Target, a cupredoxin domain-containing protein from Sphingomonadales: MRKFTLLAALAAVVGPAQAQDPWAGAQIVQVRLSSFDFDPHDIVLPAGRPMVLRLHNASGGGHNFAARDFFRAAQVRPADQVKVVNGAVEVRGGTTVDVALVPAAGRYRLRCTHTFHTALGMSGSILVR

Starting design, a 75-residue minibinder: GEEEDFEADEDEVRAFLAEIRSLMREEGFSLRELRELALRNYRKIRARGPDPEEEEVIEEIEEVFRALDILERLA

The predicted pose of the binder on its target:
Amino acid sequence: MRKFTLLAALAAVVGPAQAQDPWAGAQIVQVRLSSFDFDPHDIVLPAGRPMVLRLHNASGGGHNFAARDFFRAAQVRPADQVKVVNGAVEVRGGTTVDVALVPAAGRYRLRCTHTFHTALGMSGSILVR
Amino acid sequence: GEEEDFEADEDEVRAFLAEIRSLMREEGFSLRELRELALRNYRKIRARGPDPEEEEVIEEIEEVFRALDILERLA
């Protein structure tokens, strides 16, 4: 009579690398909006790396982060795509909006399109390299 | 049609004046401060030389100057 001892190894099936959240642990880059500034005025971002663009409006008035070509070229996290309307992200006074994205290499213009804000100096640039 | 409704232009001017007044009231800027901001930006753009992408900004700055001139006359 042969004794068969079945050792049932509970192998946790670790599948091939599950589609990881590409924004898990992603770098946060903060941009402060005020009347009438972006800080930093000239934003530098790493090309092709997942990151979170954190837009904080430090003023009482509404502002936006308008950069049509930047957002068109980027891969914006699906859940955040609704935040980009006509190439701009609206940020109410005293609030913060996060947009997770993978920026594309290039040089892009940035401005606030609220009436007269660009005229009063609310513009900048985005360099992705 | 060569008839123009000048009263529609008045509504646009009123909207621009209201916007300047809102900036003054809600953000605490004076007419002089807003003029200084607009002028500083105008000089910066002109110092770079002609740039088609900045033409829209220059037009907006000129609209700001016109609105400020009106409000200064009313003050």

The site centered on the target's Phe116 and the short helix from His117 to Leu120, flanked by the Ser35–Phe36 loop and by Arg109 on a strand. The binder's first helix lay against both phenylalanines. Its second reached target Phe36, Leu120 and the backbone of the short helix, and its third ran from target Arg109 to Phe116.

All structures and binding effects were predicted computationally, not measured. Each trial mutated the best design so far, called the reference, and was compared with it.

## Trial 1: Asn41Tyr and Glu53Gln

Together, Asn41Tyr and Glu53Gln seemed to hurt predicted binding. Asn41, on the binder's second helix, had hydrogen-bonded to the backbone of target Thr118 and Ala119. Tyrosine gave up those bonds and reached target Ser123 instead. On the third helix, neutral Gln53 still touched target Arg109 but could not keep the salt bridge. Either loss could have mattered, and the starting design remained the reference.

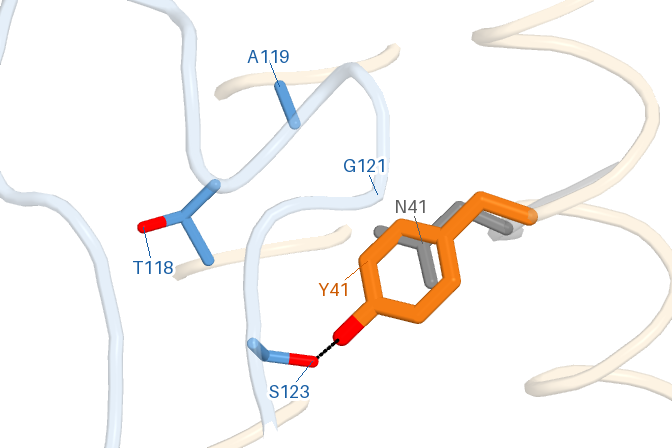
Asn41Tyr near target Thr118, Ala119, Gly121 and Ser123, with the old side chain gray, the new one orange and target residues blue. Here and below, any dashes link polar atoms that lie close in one sampled model; some don't hold up in repeat predictions, and the text doesn't count them.

## Trial 2: Asn41Ser and Glu60Ile

Predicted binding with Asn41Ser and Glu60Ile worsened sharply. The shorter serine kept the hydrogen bond to target Ala119 but not to Thr118. Glu60, on the third helix, had bonded to the backbone of target Phe116 and Ala119, whereas isoleucine could only rest against them. The pair probably left backbone polar groups without partners, and both mutations were dropped.

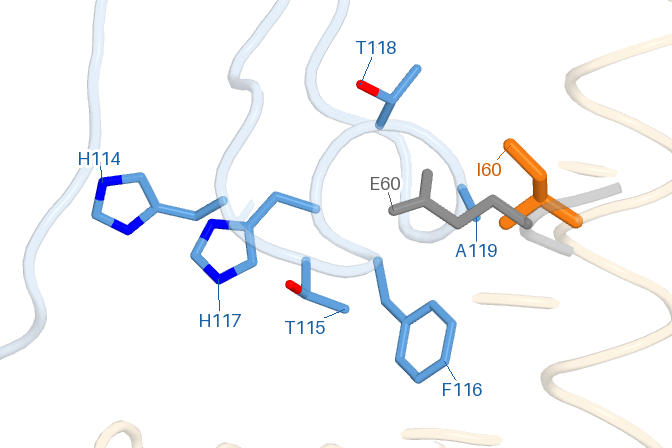
Glu60Ile beside target residues His114 to Ala119.

## Trial 3: Val57Lys

Carrying Val57Lys, the binder was expected to attach less firmly. Valine, on the third helix, had packed against target Thr118. Lysine traded that contact for a hydrogen bond to target Ser123, while binder Leu34 lost touch with target Leu120. A long, charged side chain apparently replaced compact nonpolar packing poorly, so valine stayed.

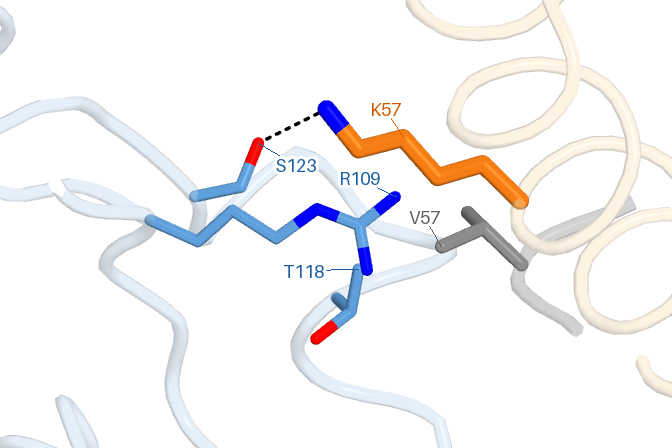
Val57Lys with target Arg109, Thr118 and Ser123.

## Trial 4: Leu23Ile and Ile70Pro

Modelling Leu23Ile with Ile70Pro suggested poorer binding. Position 23, on the first helix, touched target Phe36 with either side chain, and position 70 made no lasting target contact, so the contacts did not explain the result. Proline lacks the backbone NH that a helix needs and may have unsettled the third helix. Neither mutation was kept.

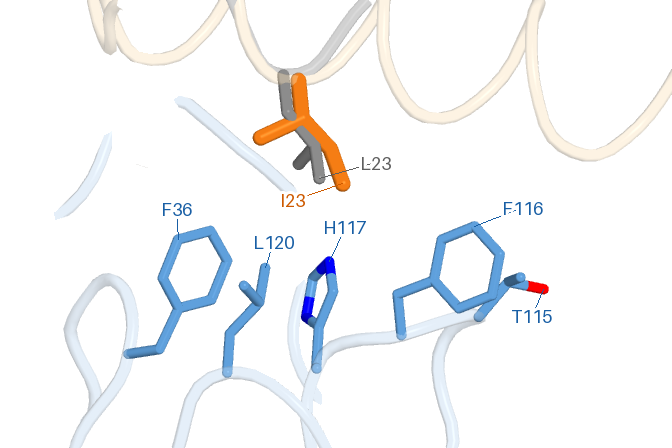
Leu23Ile among target Phe36, Thr115, Phe116, His117 and Leu120.

## Trial 5: Leu23Ala

Under Leu23Ala, the predicted interface became neither stronger nor weaker. Alanine was too short to reach target Phe36, and the contacts around it shifted. Binder Ile20 left target Phe116 and Glu27 lost its bond to target Ser35, but Phe16 met target Leu120 and Glu19 bonded to target His117. These gains may have offset the losses. The reference stood.

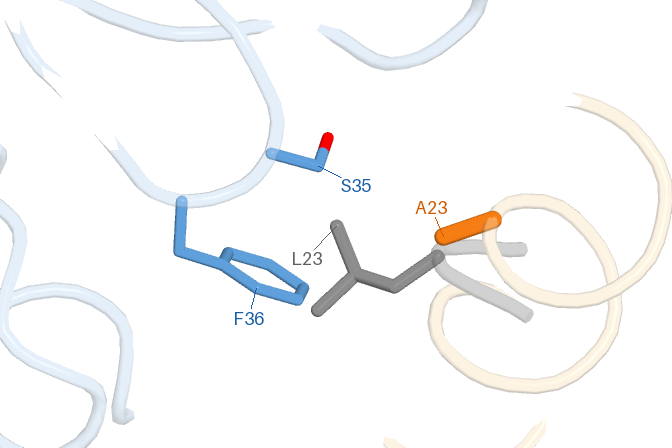
Leu23Ala near target Ser35 and Phe36, with the old binder laid onto the new pose.

## Trial 6: Glu54Lys and Glu63Tyr

With Glu54Lys and Glu63Tyr installed, the design was predicted to be a roughly equivalent binder. Reversing the charge at position 54 broke a salt bridge to target Arg109, but binder Glu56 formed one instead, suggesting that the third helix's acidic residues could cover for each other. Tyr63, like the glutamate before it, only grazed target Phe116. The pair was not retained.

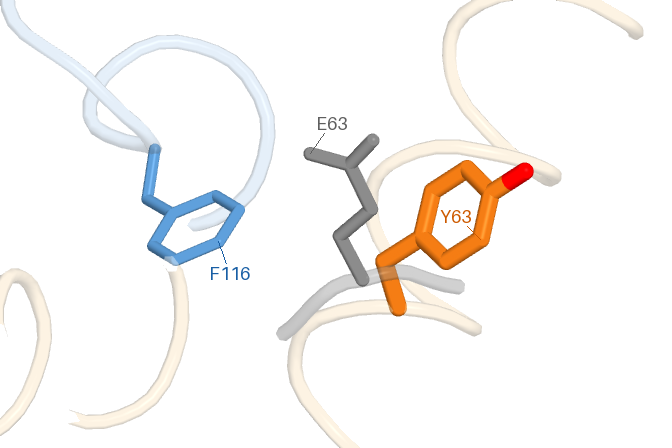
Glu63Tyr beside target Phe116.

## Trial 7: Glu19Ile

The Glu19Ile mutation seemed to help predicted binding. On the first helix, both side chains packed against target Thr115 and Phe116, so the difference presumably lay in chemistry. A carboxylate pays a price for shedding water beside an aromatic ring, whereas isoleucine offers a nonpolar surface that benefits from burial. This design became the reference.

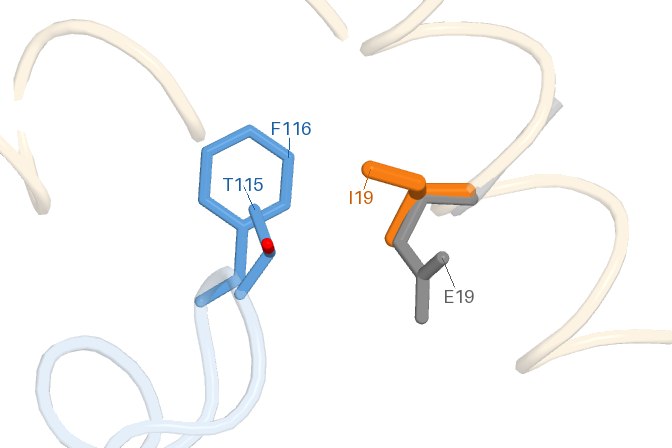
Glu19Ile against target Thr115 and Phe116.

## Trial 8: Glu27Asp and Glu60Tyr

Computed binding with Glu27Asp and Glu60Tyr worsened greatly. Asp27, at the end of the first helix, preserved the hydrogen bond to target Ser35. Tyr60 lost the backbone bonds to target Phe116 and Ala119 and scarcely met either residue. A bulky ring at position 60 was the likelier culprit, though the pairing left this unproven. Both were discarded.

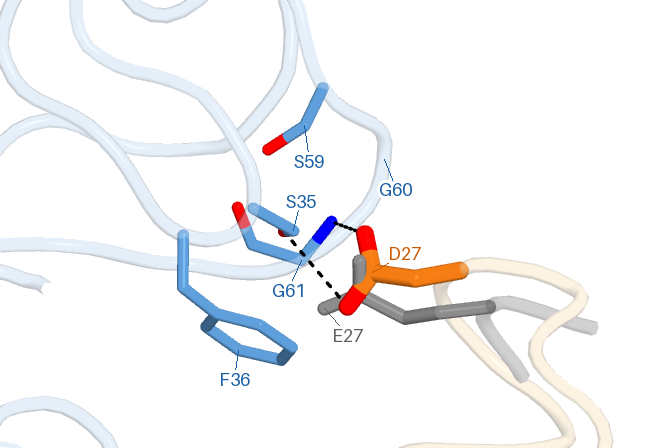
Glu27Asp near target Ser35, Phe36, Ser59, Gly60 and Gly61.

## Trial 9: Ala38Met

Carrying Ala38Met, the binder was predicted to attach far less firmly. Alanine, on the second helix, had only brushed target Ala119 and Leu120, and methionine gained no real packing there. Elsewhere, binder Phe29 left target Ser35 and Glu60 lost its bond to target Ala119. The larger side chain may have lacked room and nudged the binder out of place. Alanine stayed.

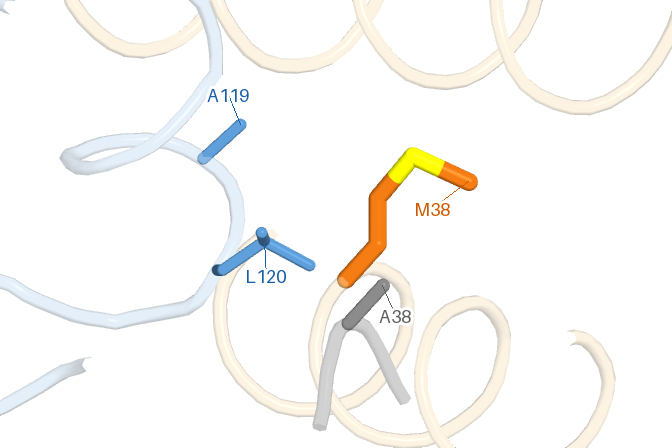
Ala38Met next to target Ala119 and Leu120.

## Trial 10: Arg40Glu

Modelling Arg40Glu suggested essentially unchanged binding. Neither side chain at this second-helix position held a lasting contact with the target, which probably explained why even a charge reversal mattered so little. The reference was unchanged.

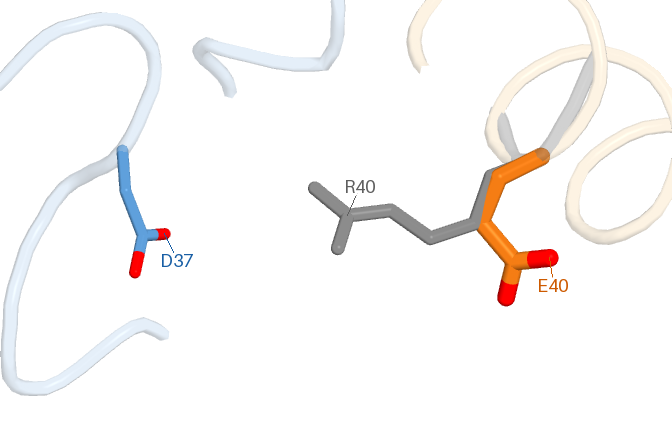
Arg40Glu with target Asp37.

## Trial 11: Asn41Tyr and Val57Leu

Under Asn41Tyr and Val57Leu, the predicted interface became much weaker. Tyrosine again exchanged the bonds to the backbone of target Thr118 and Ala119 for one to Ser123. Leu57 still packed on target Thr118, so two enlarged side chains now met the same residue and may have crowded each other. The pair was set aside.

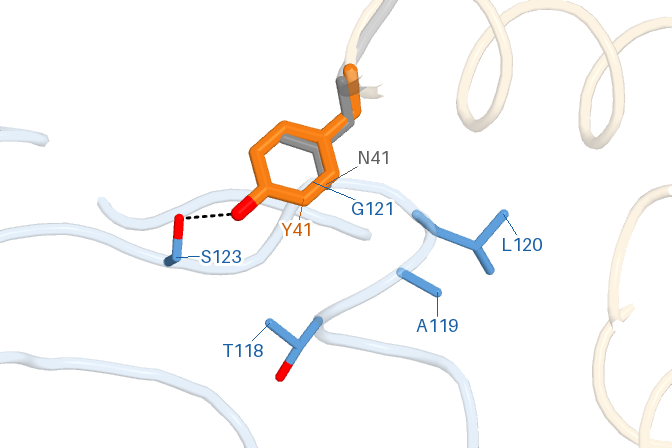
Asn41Tyr with target Thr118 to Gly121 and Ser123.

## Trial 12: Leu37Trp and Asn41Ile

With Leu37Trp and Asn41Ile installed, the design was predicted to be an inferior binder. Leu37, on the second helix, had touched only target Phe36. Tryptophan added target Ser35 and Leu120, including a hydrogen bond to the latter's backbone. Ile41 packed on target Leu120 and Gly121 but could not reproduce asparagine's hydrogen bonds. Broader contact apparently failed to make up for them, and neither mutation was kept.

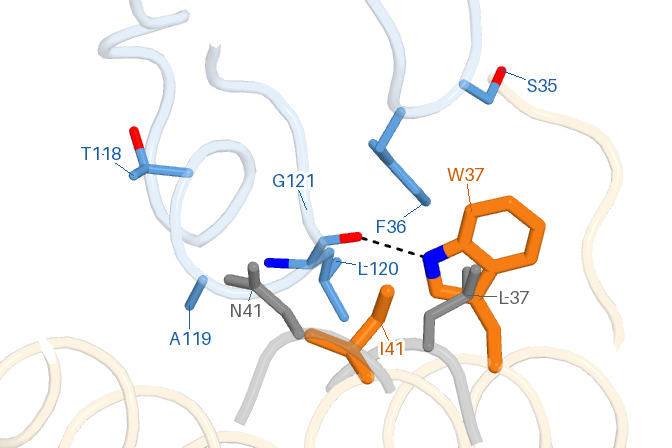
Leu37Trp and Asn41Ile with target Ser35, Phe36 and Thr118 to Gly121.

## Trial 13: Ala38Lys

The Ala38Lys mutation seemed to hurt predicted binding severely. The complex could not be modelled with confidence, so no new contacts could be read. Taken with the methionine result, this suggested that the space beside target Ala119 and Leu120 was too tight for a long side chain, charged or not. Alanine again stayed.

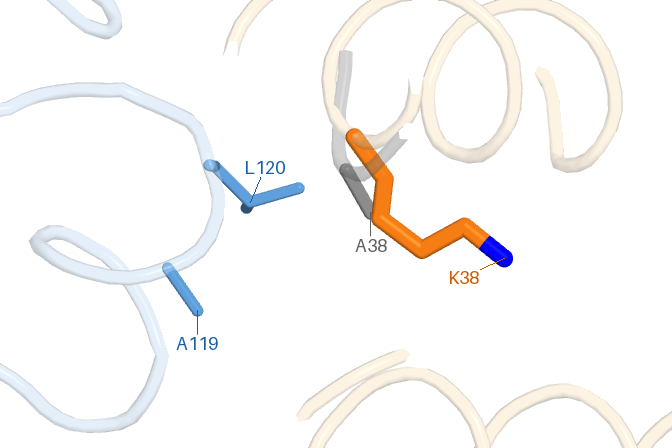
Ala38Lys near target Ala119 and Leu120.

## Trial 14: Leu23Ile and Glu27His

Predicted binding with Leu23Ile and Glu27His improved. Where leucine had touched only target Phe36, Ile23 also reached Phe116 and Leu120. His27 retained the hydrogen bond to target Ser35 and packed against Ser35, Phe36, Gly61 and His63, plausibly because its ring offers both polar atoms and a flat face. Leu23Ile had not made those extra contacts in trial 4, so its effect may have depended on context, and neither mutation could be credited alone. Both entered the new reference.

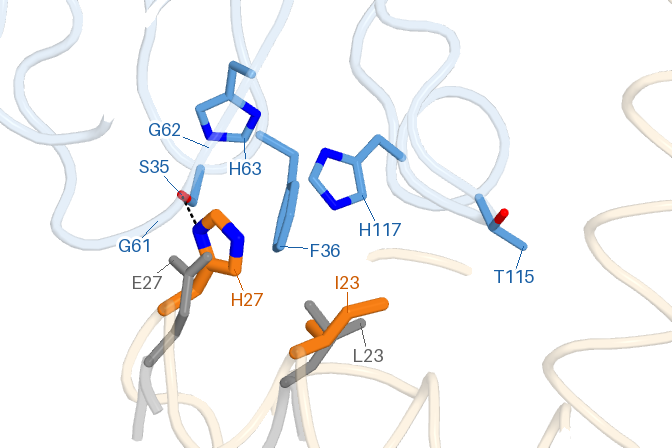
Leu23Ile and Glu27His with target Ser35, Phe36, Gly61 to His63, Thr115 and His117.

## Trial 15: Leu37Lys and Asn41Thr

Carrying Leu37Lys and Asn41Thr, the binder was expected to attach less firmly. Lys37 kept contact with target Phe36 and added Leu120, but brought a charge to these nonpolar residues. Thr41 bonded to the backbone of target Ala119 and Gly121, yet missed Thr118, as every replacement for asparagine had. Either change could have been responsible, and both were dropped.

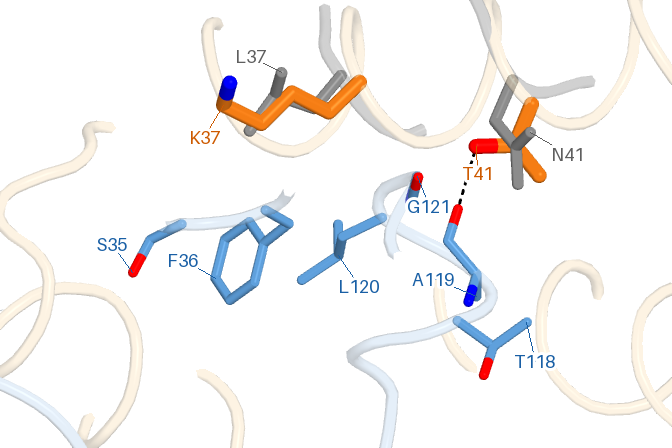
Leu37Lys and Asn41Thr with target Ser35, Phe36 and Thr118 to Gly121.

## Trial 16: Glu63Ile

Modelling Glu63Ile suggested about the same binding. By now Glu63 packed against target Phe116, and isoleucine did likewise. The same substitution had helped at position 19, but position 63 may have been too peripheral for a nonpolar surface to pay off. Glutamate remained.

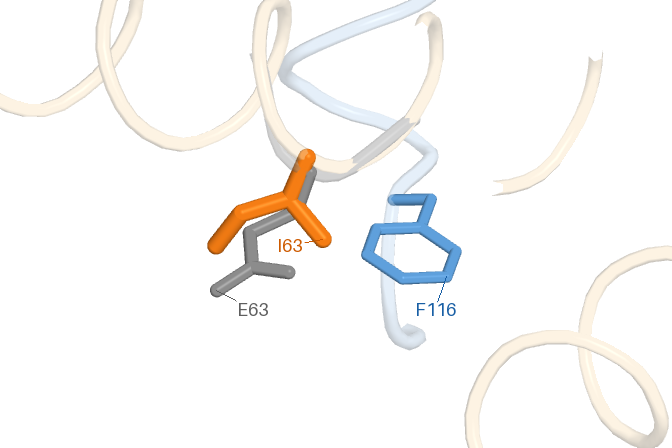
Glu63Ile beside target Phe116.

## Trial 17: Glu60Asp

Under Glu60Asp, the predicted interface held about steady. The shorter aspartate lost the backbone bonds to target Phe116 and Ala119 and only skimmed them, while binder Ile23 lost contact with target Phe116. Those bonds were therefore apparently dispensable. The earlier setbacks with isoleucine and tyrosine may instead have reflected bulk, lost charge or the accompanying mutations. The reference kept Glu60.

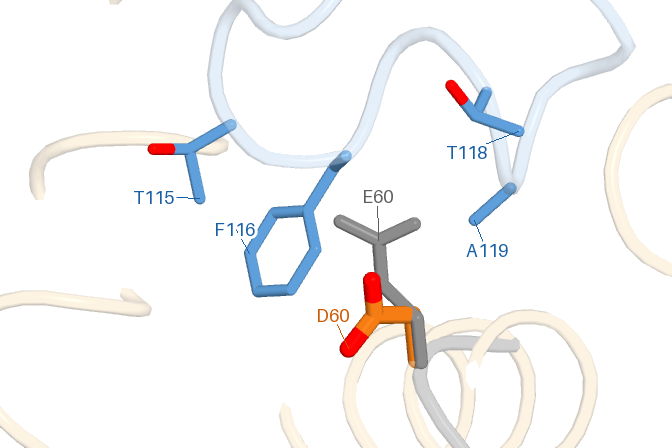
Glu60Asp with target Thr115, Phe116, Thr118 and Ala119.

## Trial 18: Glu26His

With Glu26His installed, the design was predicted to bind about equally well. Glutamate, late in the first helix, had made only slight contact with target Gly60 and Gly61. His26 formed a hydrogen bond to target Gly61, but it joined backbone to backbone, so the new side chain seemed to add little. The mutation was not adopted.

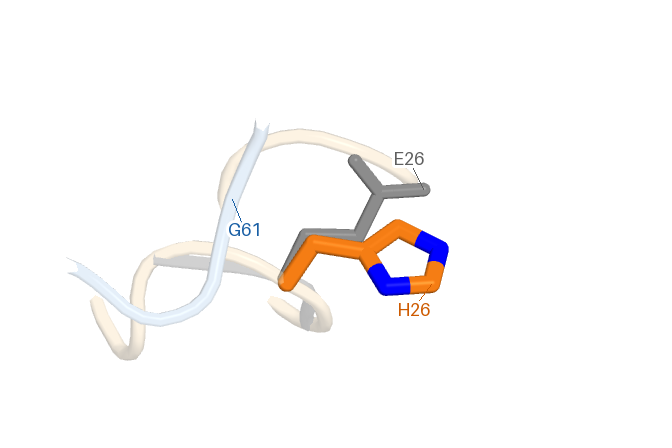
Glu26His near target Gly61.

## What the target wants

The best design came from trial 14. It carried Glu19Ile, Leu23Ile and Glu27His, all on the first helix, and was predicted to bind far better than the starting design, with a confidently modelled interface.

Final sequence: GEEEDFEADEDEVRAFLAIIRSIMREHGFSLRELRELALRNYRKIRARGPDPEEEEVIEEIEEVFRALDILERLA

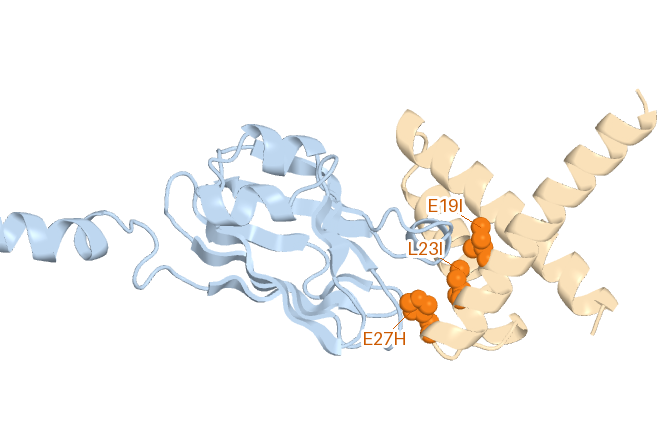
The whole final complex, with the target pale blue, the binder pale orange and side chains that differ from the start as orange spheres.

The predictions favored nonpolar cover for the target's Phe36, Phe116 and Leu120, supplied by binder Phe16, Ile19, Ile20, Ile23, Phe29, Leu34, Leu37 and Val64. Isoleucine at 19 was the only gain traced to a single mutation, while Ile23 helped as a pair with His27, which combined packing with a hydrogen bond to target Ser35.

Along the target's short helix, they favored a close fit: alanine at binder position 38, compact nonpolar valine at 57, an acidic side chain at 60 and asparagine at 41 to bond with the backbone. Every replacement for Asn41 fared worse, though always alongside another mutation. Acidic residues, finally Asp51 and Glu53, paired with target Arg109, and positions 26, 40 and 63 tolerated the changes tried.

The predictions argued most clearly against long side chains at binder position 38 and lysine at 57. On the weaker evidence of paired mutations, they also disfavored proline within the third helix, bulky uncharged residues at 60, and trading Asn41's backbone hydrogen bonds for extra packing.